Student: The target is the head-to-tail stopper protein: MTFPAQFDVQYEKYRAGAKNAHGNAVDAWDPPVPRKVIGWGPPQSSQPEPKLAGHDREVVDIEVMVPPDWTSGHRDRITLPGEGITQQIGGVESTAGNPFGWVPGHIINVRRVDG

The starting minibinder is: SHHSLKEKLKEVIRRLKDALKKALEDPKSPEDALKEISEAIKELKEEFKDNEELQEAIAMIARIFRKKIYPNKDKDEAKEAVKILLEFLDELQ

How does it sit?

Tutor: Every structure and binding verdict here comes from computation, not experiment. Binder helix 3 runs from the target's Pro99–Phe100 loop to its Trp40 strand, while helix 4 covers target Met1, Phe3 and Pro4. Swapped residues are always the binder's, and the partners they touch are the target's.

Student: The first round is K45E+E53S+E91M+L92P. Lys45 and Glu53 only graze the target. In helix 4, Glu91 touches Met1, and Leu92 touches Met1 and Trp102. Is this variant a stronger binder?

Tutor: No, it's predicted to be far weaker. Positions 91 and 92 disengage, the binder shifts, and its backbone hydrogen bond to target Trp40 disappears. Proline may disrupt the helix end. The starting design stays.

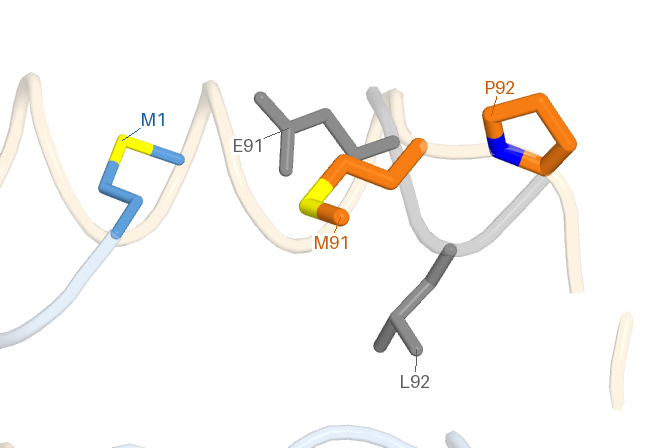
L92P+E91M near target Met1, with old side chains gray, new ones orange and target residues blue. The close-ups each come from a single predicted structure, whose polar contacts are dashed; the text counts only contacts that most of the models share.

Student: In helix 3, Ala57 touches Pro99 and Phe100, while Lys67 lies along Trp40 and Met65, hydrogen-bonds to Pro42 and salt-bridges Glu63. How would you describe the impact of A57V+K67L?

Tutor: Positive, by prediction, making this the best design so far. Val57 touches Phe100. Leu67 retains lysine's packing and its backbone bond to Trp40, while binder Arg66 takes over the links to Pro42 and Glu63. Leucine probably suits this largely nonpolar patch, with a neighbor supplying the charge.

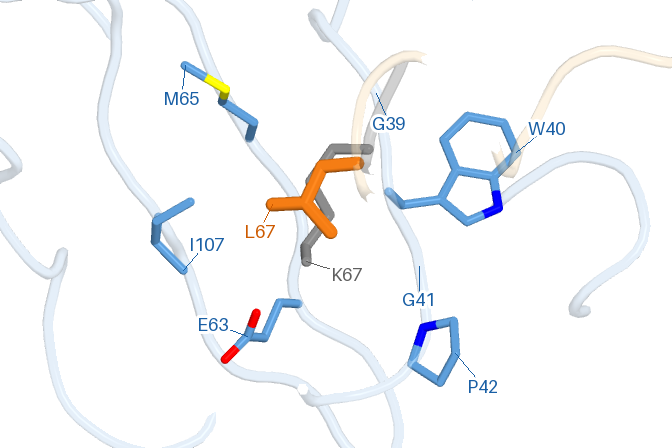
K67L beside target Trp40, Pro42, Glu63 and Met65.

Student: In the same helix, Leu54 has no lasting contact, Ile64 touches Phe3, Met65 and Pro104, Lys68 hydrogen-bonds to Pro4, Gln6 and Ile38, and Pro71 meets Phe7, Gly39 and Trp40. Would L54M+I64L+K68V+P71A hurt the grip?

Tutor: No, it's expected to improve it, and all four swaps carry forward. Leu64 rests on Phe3 and Met65, Val68 meets Phe3, and Ala71 keeps proline's partners. Nonpolar packing around that aromatic ring may outweigh the lost hydrogen bonds, though no single swap can take credit.

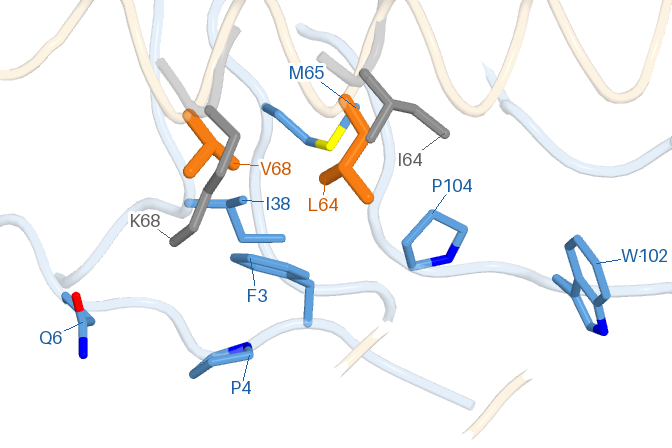
I64L+K68V around target Phe3, Ile38 and Met65.

Student: Loop residue Asn72 touches Phe7, and Leu92 still covers Met1 and Trp102. Is binding lower or higher after N72S+L92I?

Tutor: Neither; predicted binding is essentially the same, so neither swap is kept. Ser72 only brushes Phe7, but Ile92 holds both partners, plausibly because it matches leucine's size and greasiness.

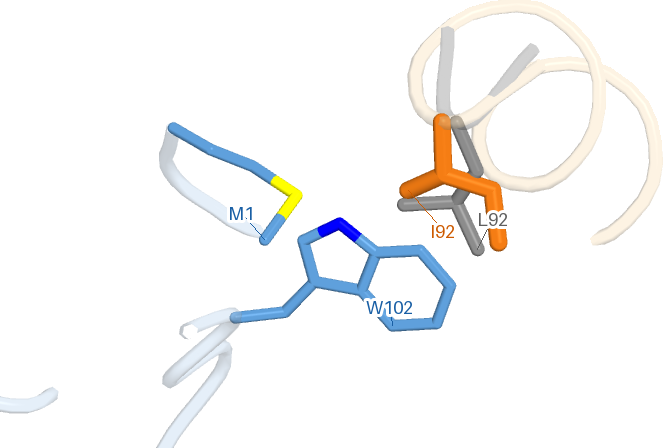
L92I beside target Met1 and Trp102.

Student: Leu24 lies off the interface, Val68 touches Phe3, Tyr70 covers Trp40, Gly41 and Pro42, and Glu77 grazes Phe7. Is L24I+V68I+Y70K+E77S better, worse or the same as the best design so far?

Tutor: Far worse, as modelled. Ile68 adds contact with Ile38, but Lys70 hardly reaches the strand. A flexible, charged chain probably cannot replace tyrosine's broad ring there.

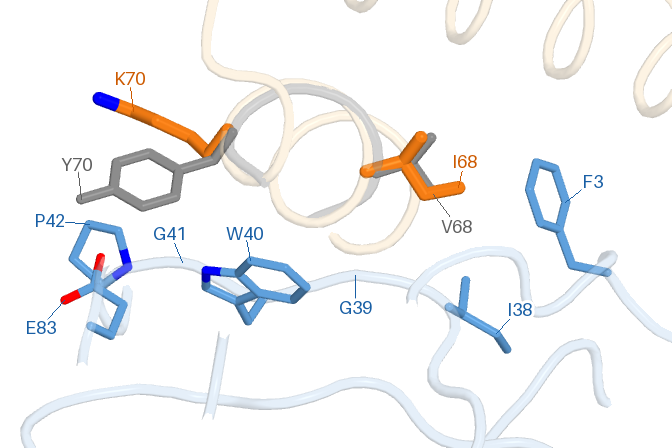
Y70K+V68I with target Phe3, Ile38 and Trp40.

Student: Helix 3's Glu53 leans on Pro99, and Leu92 on Met1 and Trp102. Does E53D+L92I make a better or a worse binder?

Tutor: Neither; it stays comparable in the prediction and isn't adopted. Both replacements keep their partners, suggesting that these positions tolerate small changes that preserve their chemistry.

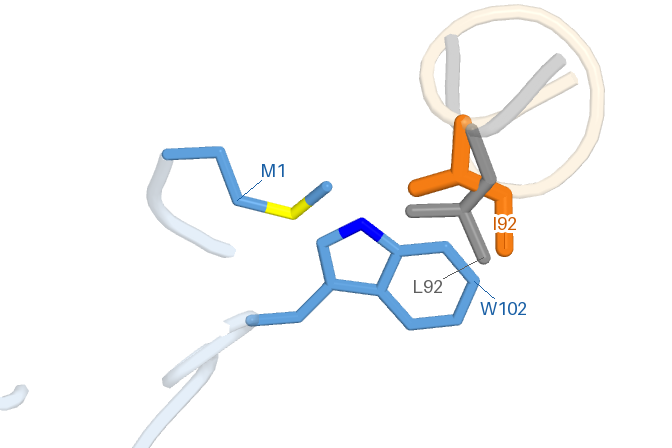
L92I against target Met1 and Trp102.

Student: Met60, in helix 3, lies against Trp102 and Pro104. Glu53, Asn72 and Glu91 touch Pro99, Phe7 and Met1 respectively. Is E53D+M60Q+N72F+E91M a stronger binder?

Tutor: No, it's computed to be weaker. Gln60 hydrogen-bonds to Asn98 and the Thr95 backbone instead, while the other three keep their partners. Polar bonds must compete with water, so they may not repay the lost methionine packing.

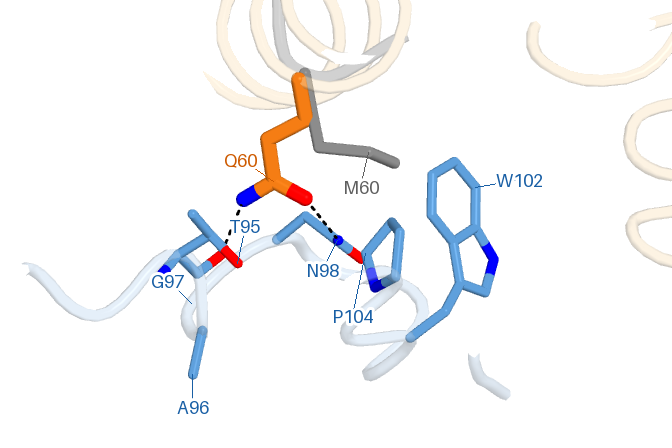
M60Q among target Thr95, Asn98, Trp102 and Pro104.

Student: Lys6 brushes Phe100, Val57 touches Pro99 and Phe100, Met60 covers Trp102 and Pro104, and Ala71 sits against Gly39. What impact does K6T+V57I+M60G+A71S have?

Tutor: Strongly negative, the prediction says. Ile57 and Ser71 retain their contacts, but Gly60 has no stable one. Glycine removes the nonpolar side chain and may also loosen helix 3.

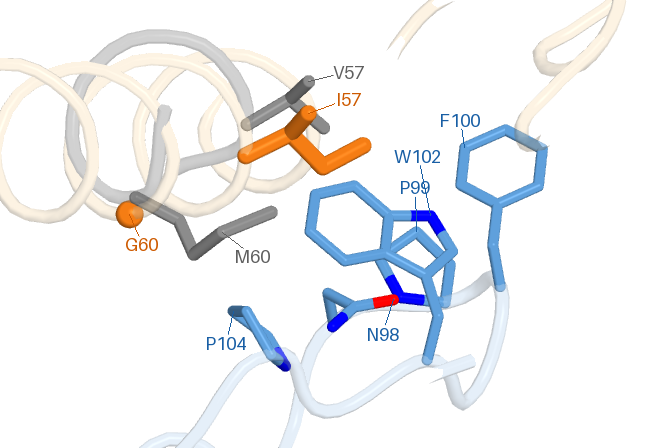
V57I+M60G near target Pro99, Phe100 and Trp102.

Student: In helix 1, Leu5 touches Pro99 and Phe100, and Leu9 touches Phe100 and Trp102. Glu53 meets Pro99, and Leu64 meets Phe3 and Met65. Would L5A+L9K+E53Q+L64A hurt the grip?

Tutor: Yes, predicted binding weakens greatly. Ala5 loses the loop and Lys9 loses Trp102, although Ala64 keeps its partners and adds Pro104. Shrinking two leucines and putting a charge in place of another likely thins the hydrophobic cover.

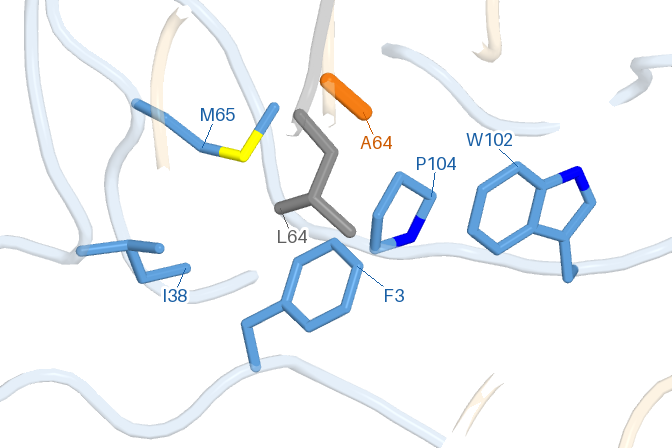
L64A facing target Phe3, Met65 and Pro104.

Student: Glu53 touches Pro99, Glu56 skims that loop, Leu64 rests on Phe3 and Met65, and Asn72 meets Phe7. Is binding lower or higher after E53M+E56A+L64I+N72V?

Tutor: Lower, as computed. Ile64 adds Pro104, while Val72 scarcely reaches Phe7. Isoleucine, branched near the backbone, may suit the helix less than leucine, but the contacts give no clear cause.

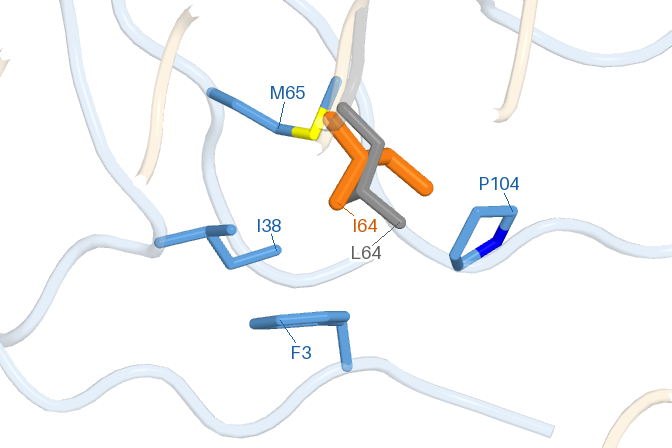
L64I beside target Phe3, Met65 and Pro104.

Student: Leu5 covers Pro99 and Phe100, Leu67 and Ala71 sit on the Trp40 strand, and Glu91 touches Met1. Is L5F+L67K+A71L+E91A better, worse or the same?

Tutor: Far worse by prediction, with no reliable placement from which to read contacts. Lys67 fits in the starting design, so crowding by Leu71 is a reasonable guess.

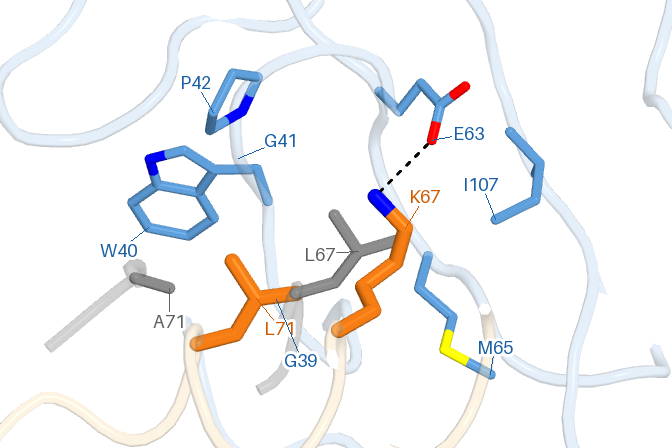
L67K+A71L with target Gly39, Trp40 and Glu63.

Student: Leu9 touches Phe100 and Trp102, Leu67 and Tyr70 hold the Trp40 strand, and Leu92 meets Met1 and Trp102. Does L9W+L67I+Y70D+L92W make a better or a worse binder?

Tutor: A much worse one, as modelled. The binder shifts, Ile67 lacks the backbone bond, Asp70 disengages, and each new tryptophan loses a partner. Weaker anchoring on the strand probably contributes, and extra bulk elsewhere doesn't rescue it.

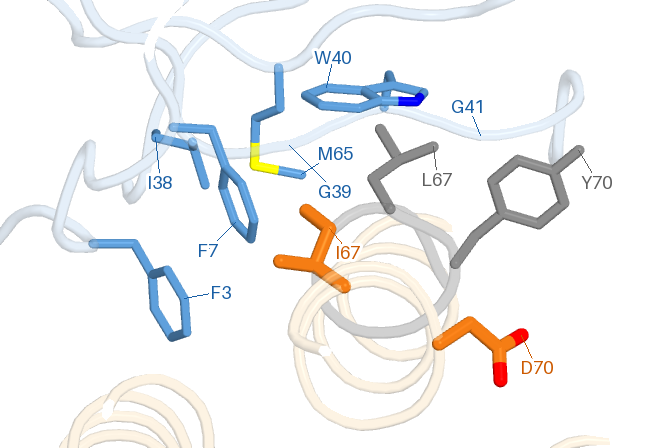
L67I+Y70D near target Gly39, Trp40 and Met65.

Student: Leu9 lies against Phe100 and Trp102, while helix 3's Ile61 only grazes Trp102. Is L9E+I61H a stronger binder?

Tutor: No, it's expected to be far weaker. Glu9 keeps only Phe100, though His61 touches both rings. The likely cost is burying charged or polar groups against an aromatic patch.

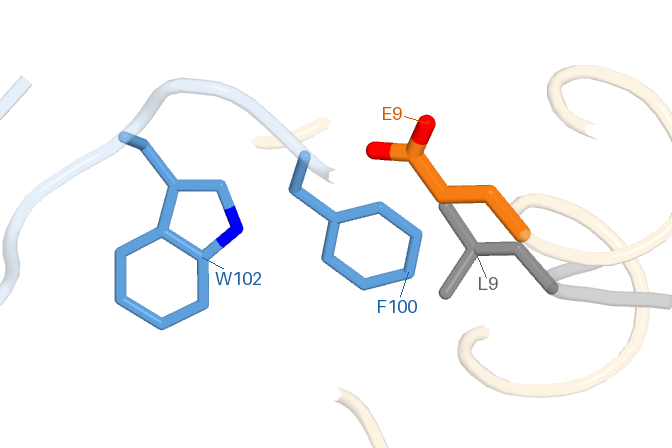
L9E beside target Phe100 and Trp102.

Student: Binder Arg63 salt-bridges target Glu63 and Glu93, Ala71 sits against Gly39, and helix 4's Ile84 and Leu85 cover Phe3. How would you describe the impact of R63Y+A71Y+I84E+L85V?

Tutor: Sharply negative in the prediction, which yields no trustworthy arrangement. From chemistry alone, Tyr63 cannot form those salt bridges, Tyr71 may crowd the strand, and Glu84 brings charge to a greasy spot.

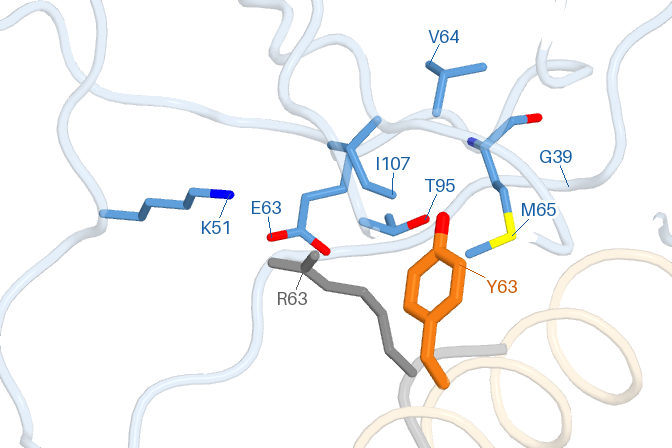
R63Y with target Lys51, Glu63 and Ile107.

Student: Ala71 nestles against Phe7, Gly39 and Trp40, and Glu91 touches Met1. Would A71V+E91D hurt the grip?

Tutor: Yes, computed binding weakens greatly. Both residues keep their partners, so the contacts don't explain it. Valine's fork may fit the strand less well than alanine or proline's compact ring, and both swaps favor helices less.

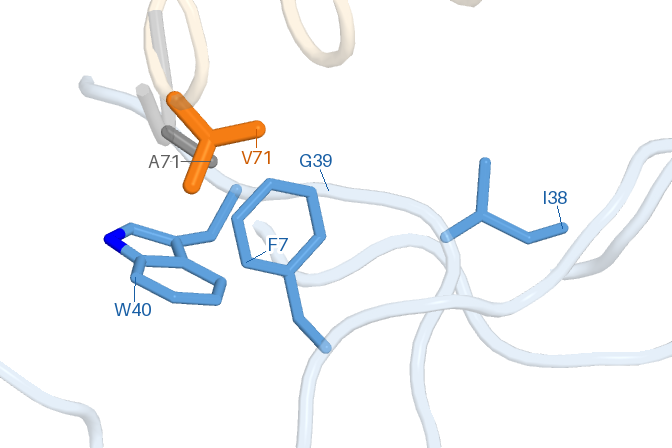
A71V against target Phe7, Gly39 and Trp40.

Student: Leu5 touches Pro99 and Phe100, Arg63 pairs with Glu63 and Glu93, Leu67 holds Trp40, and Glu91 meets Met1. Is binding lower or higher after L5A+R63W+L67M+E91D?

Tutor: Much lower, by prediction, and the binder's position is too uncertain to assign contacts. Losing arginine's charge is again a suspect, as is trimming Leu5.

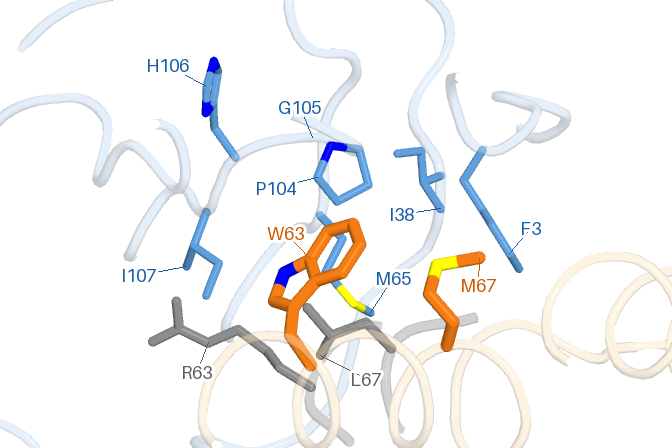
R63W+L67M with target Phe3, Met65 and Ile107.

Student: Glu56 skims the Asn98 loop. Arg66 touches Gln44, hydrogen-bonds to the Pro42 backbone and salt-bridges Glu63. Is E56W+R66L better, worse or the same?

Tutor: Far worse, as computed. Trp56 settles on Asn98 and binder Lys73 pairs with target Glu83, but Leu66 keeps only Gln44. Those gains probably cannot replace arginine's polar links.

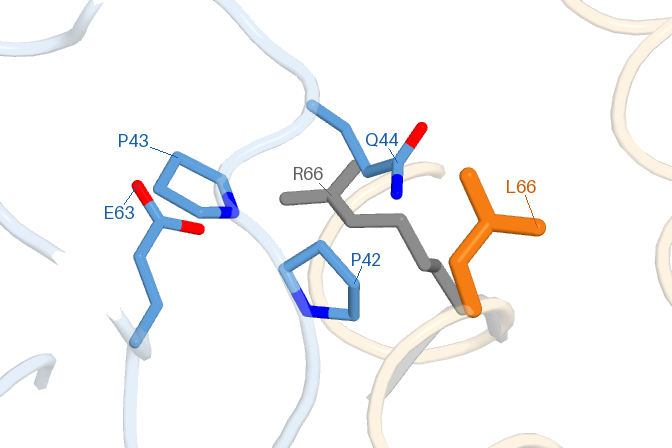
R66L near target Pro42, Gln44 and Glu63.

Student: Leu64 covers Phe3 and Met65, Arg66 pairs with Glu63, and Tyr70 and Ala71 rest on Trp40. Does L64W+R66E+Y70K+A71I make a better or a worse binder?

Tutor: A far worse one, by prediction. Trp64 reaches more residues and Lys70 hydrogen-bonds to the Trp40 backbone, but binder Leu67 loses its own bond there. Glu66 lacks the salt bridge, and Ile71 retains only Phe7. Added bulk and reversed charge may pry the helix off the strand.

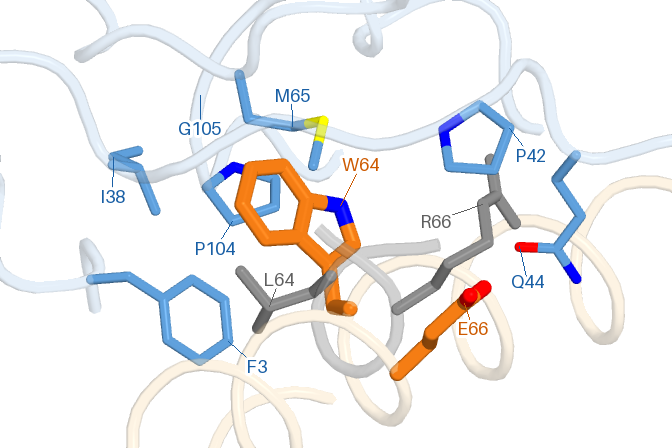
L64W+R66E among target Phe3, Gln44 and Met65.

Student: Which design is best overall?

Tutor: The one carrying L54M+A57V+I64L+K67L+K68V+P71A, predicted to bind far better than the start: SHHSLKEKLKEVIRRLKDALKKALEDPKSPEDALKEISEAIKELKEEFKDNEEMQEVIAMIARLFRLVIYANKDKDEAKEAVKILLEFLDELQ

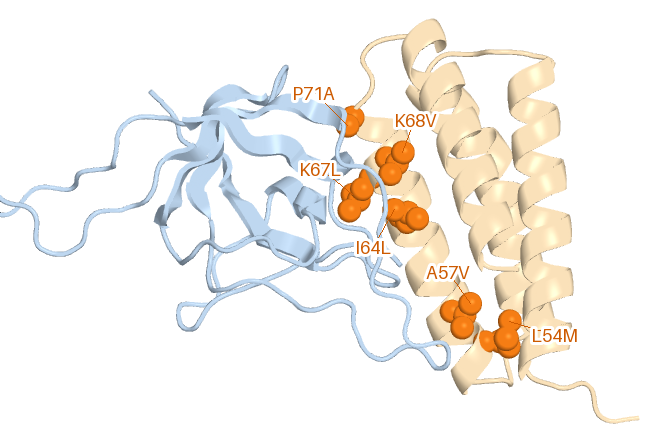
The final complex, with the target pale blue, the binder pale orange and side chains that differ from the start as orange spheres.

Student: What does this target want from a binder?

Tutor: The predictions favor a nonpolar face with positive charge alongside it. Binder Leu5, Leu9, Val57 and Met60 cover the target loop from Pro99 to Pro104. Binder Leu64, Val68, Ile84, Leu85 and Phe88 surround target Phe3, and position 92 accepts leucine or isoleucine. Along the target's Trp40 strand, the favored binder residues are Leu67 with its backbone bond, aromatic Tyr70 and small Ala71. Binder Arg63 and Arg66 pair with the target's glutamates.

They disfavor charge at binder position 9, losing the nonpolar side chain at 60 or the ring at 70, removing either arginine, branching or bulk at 71, and proline at 92. Because the swaps come in groups, each preference remains an inference.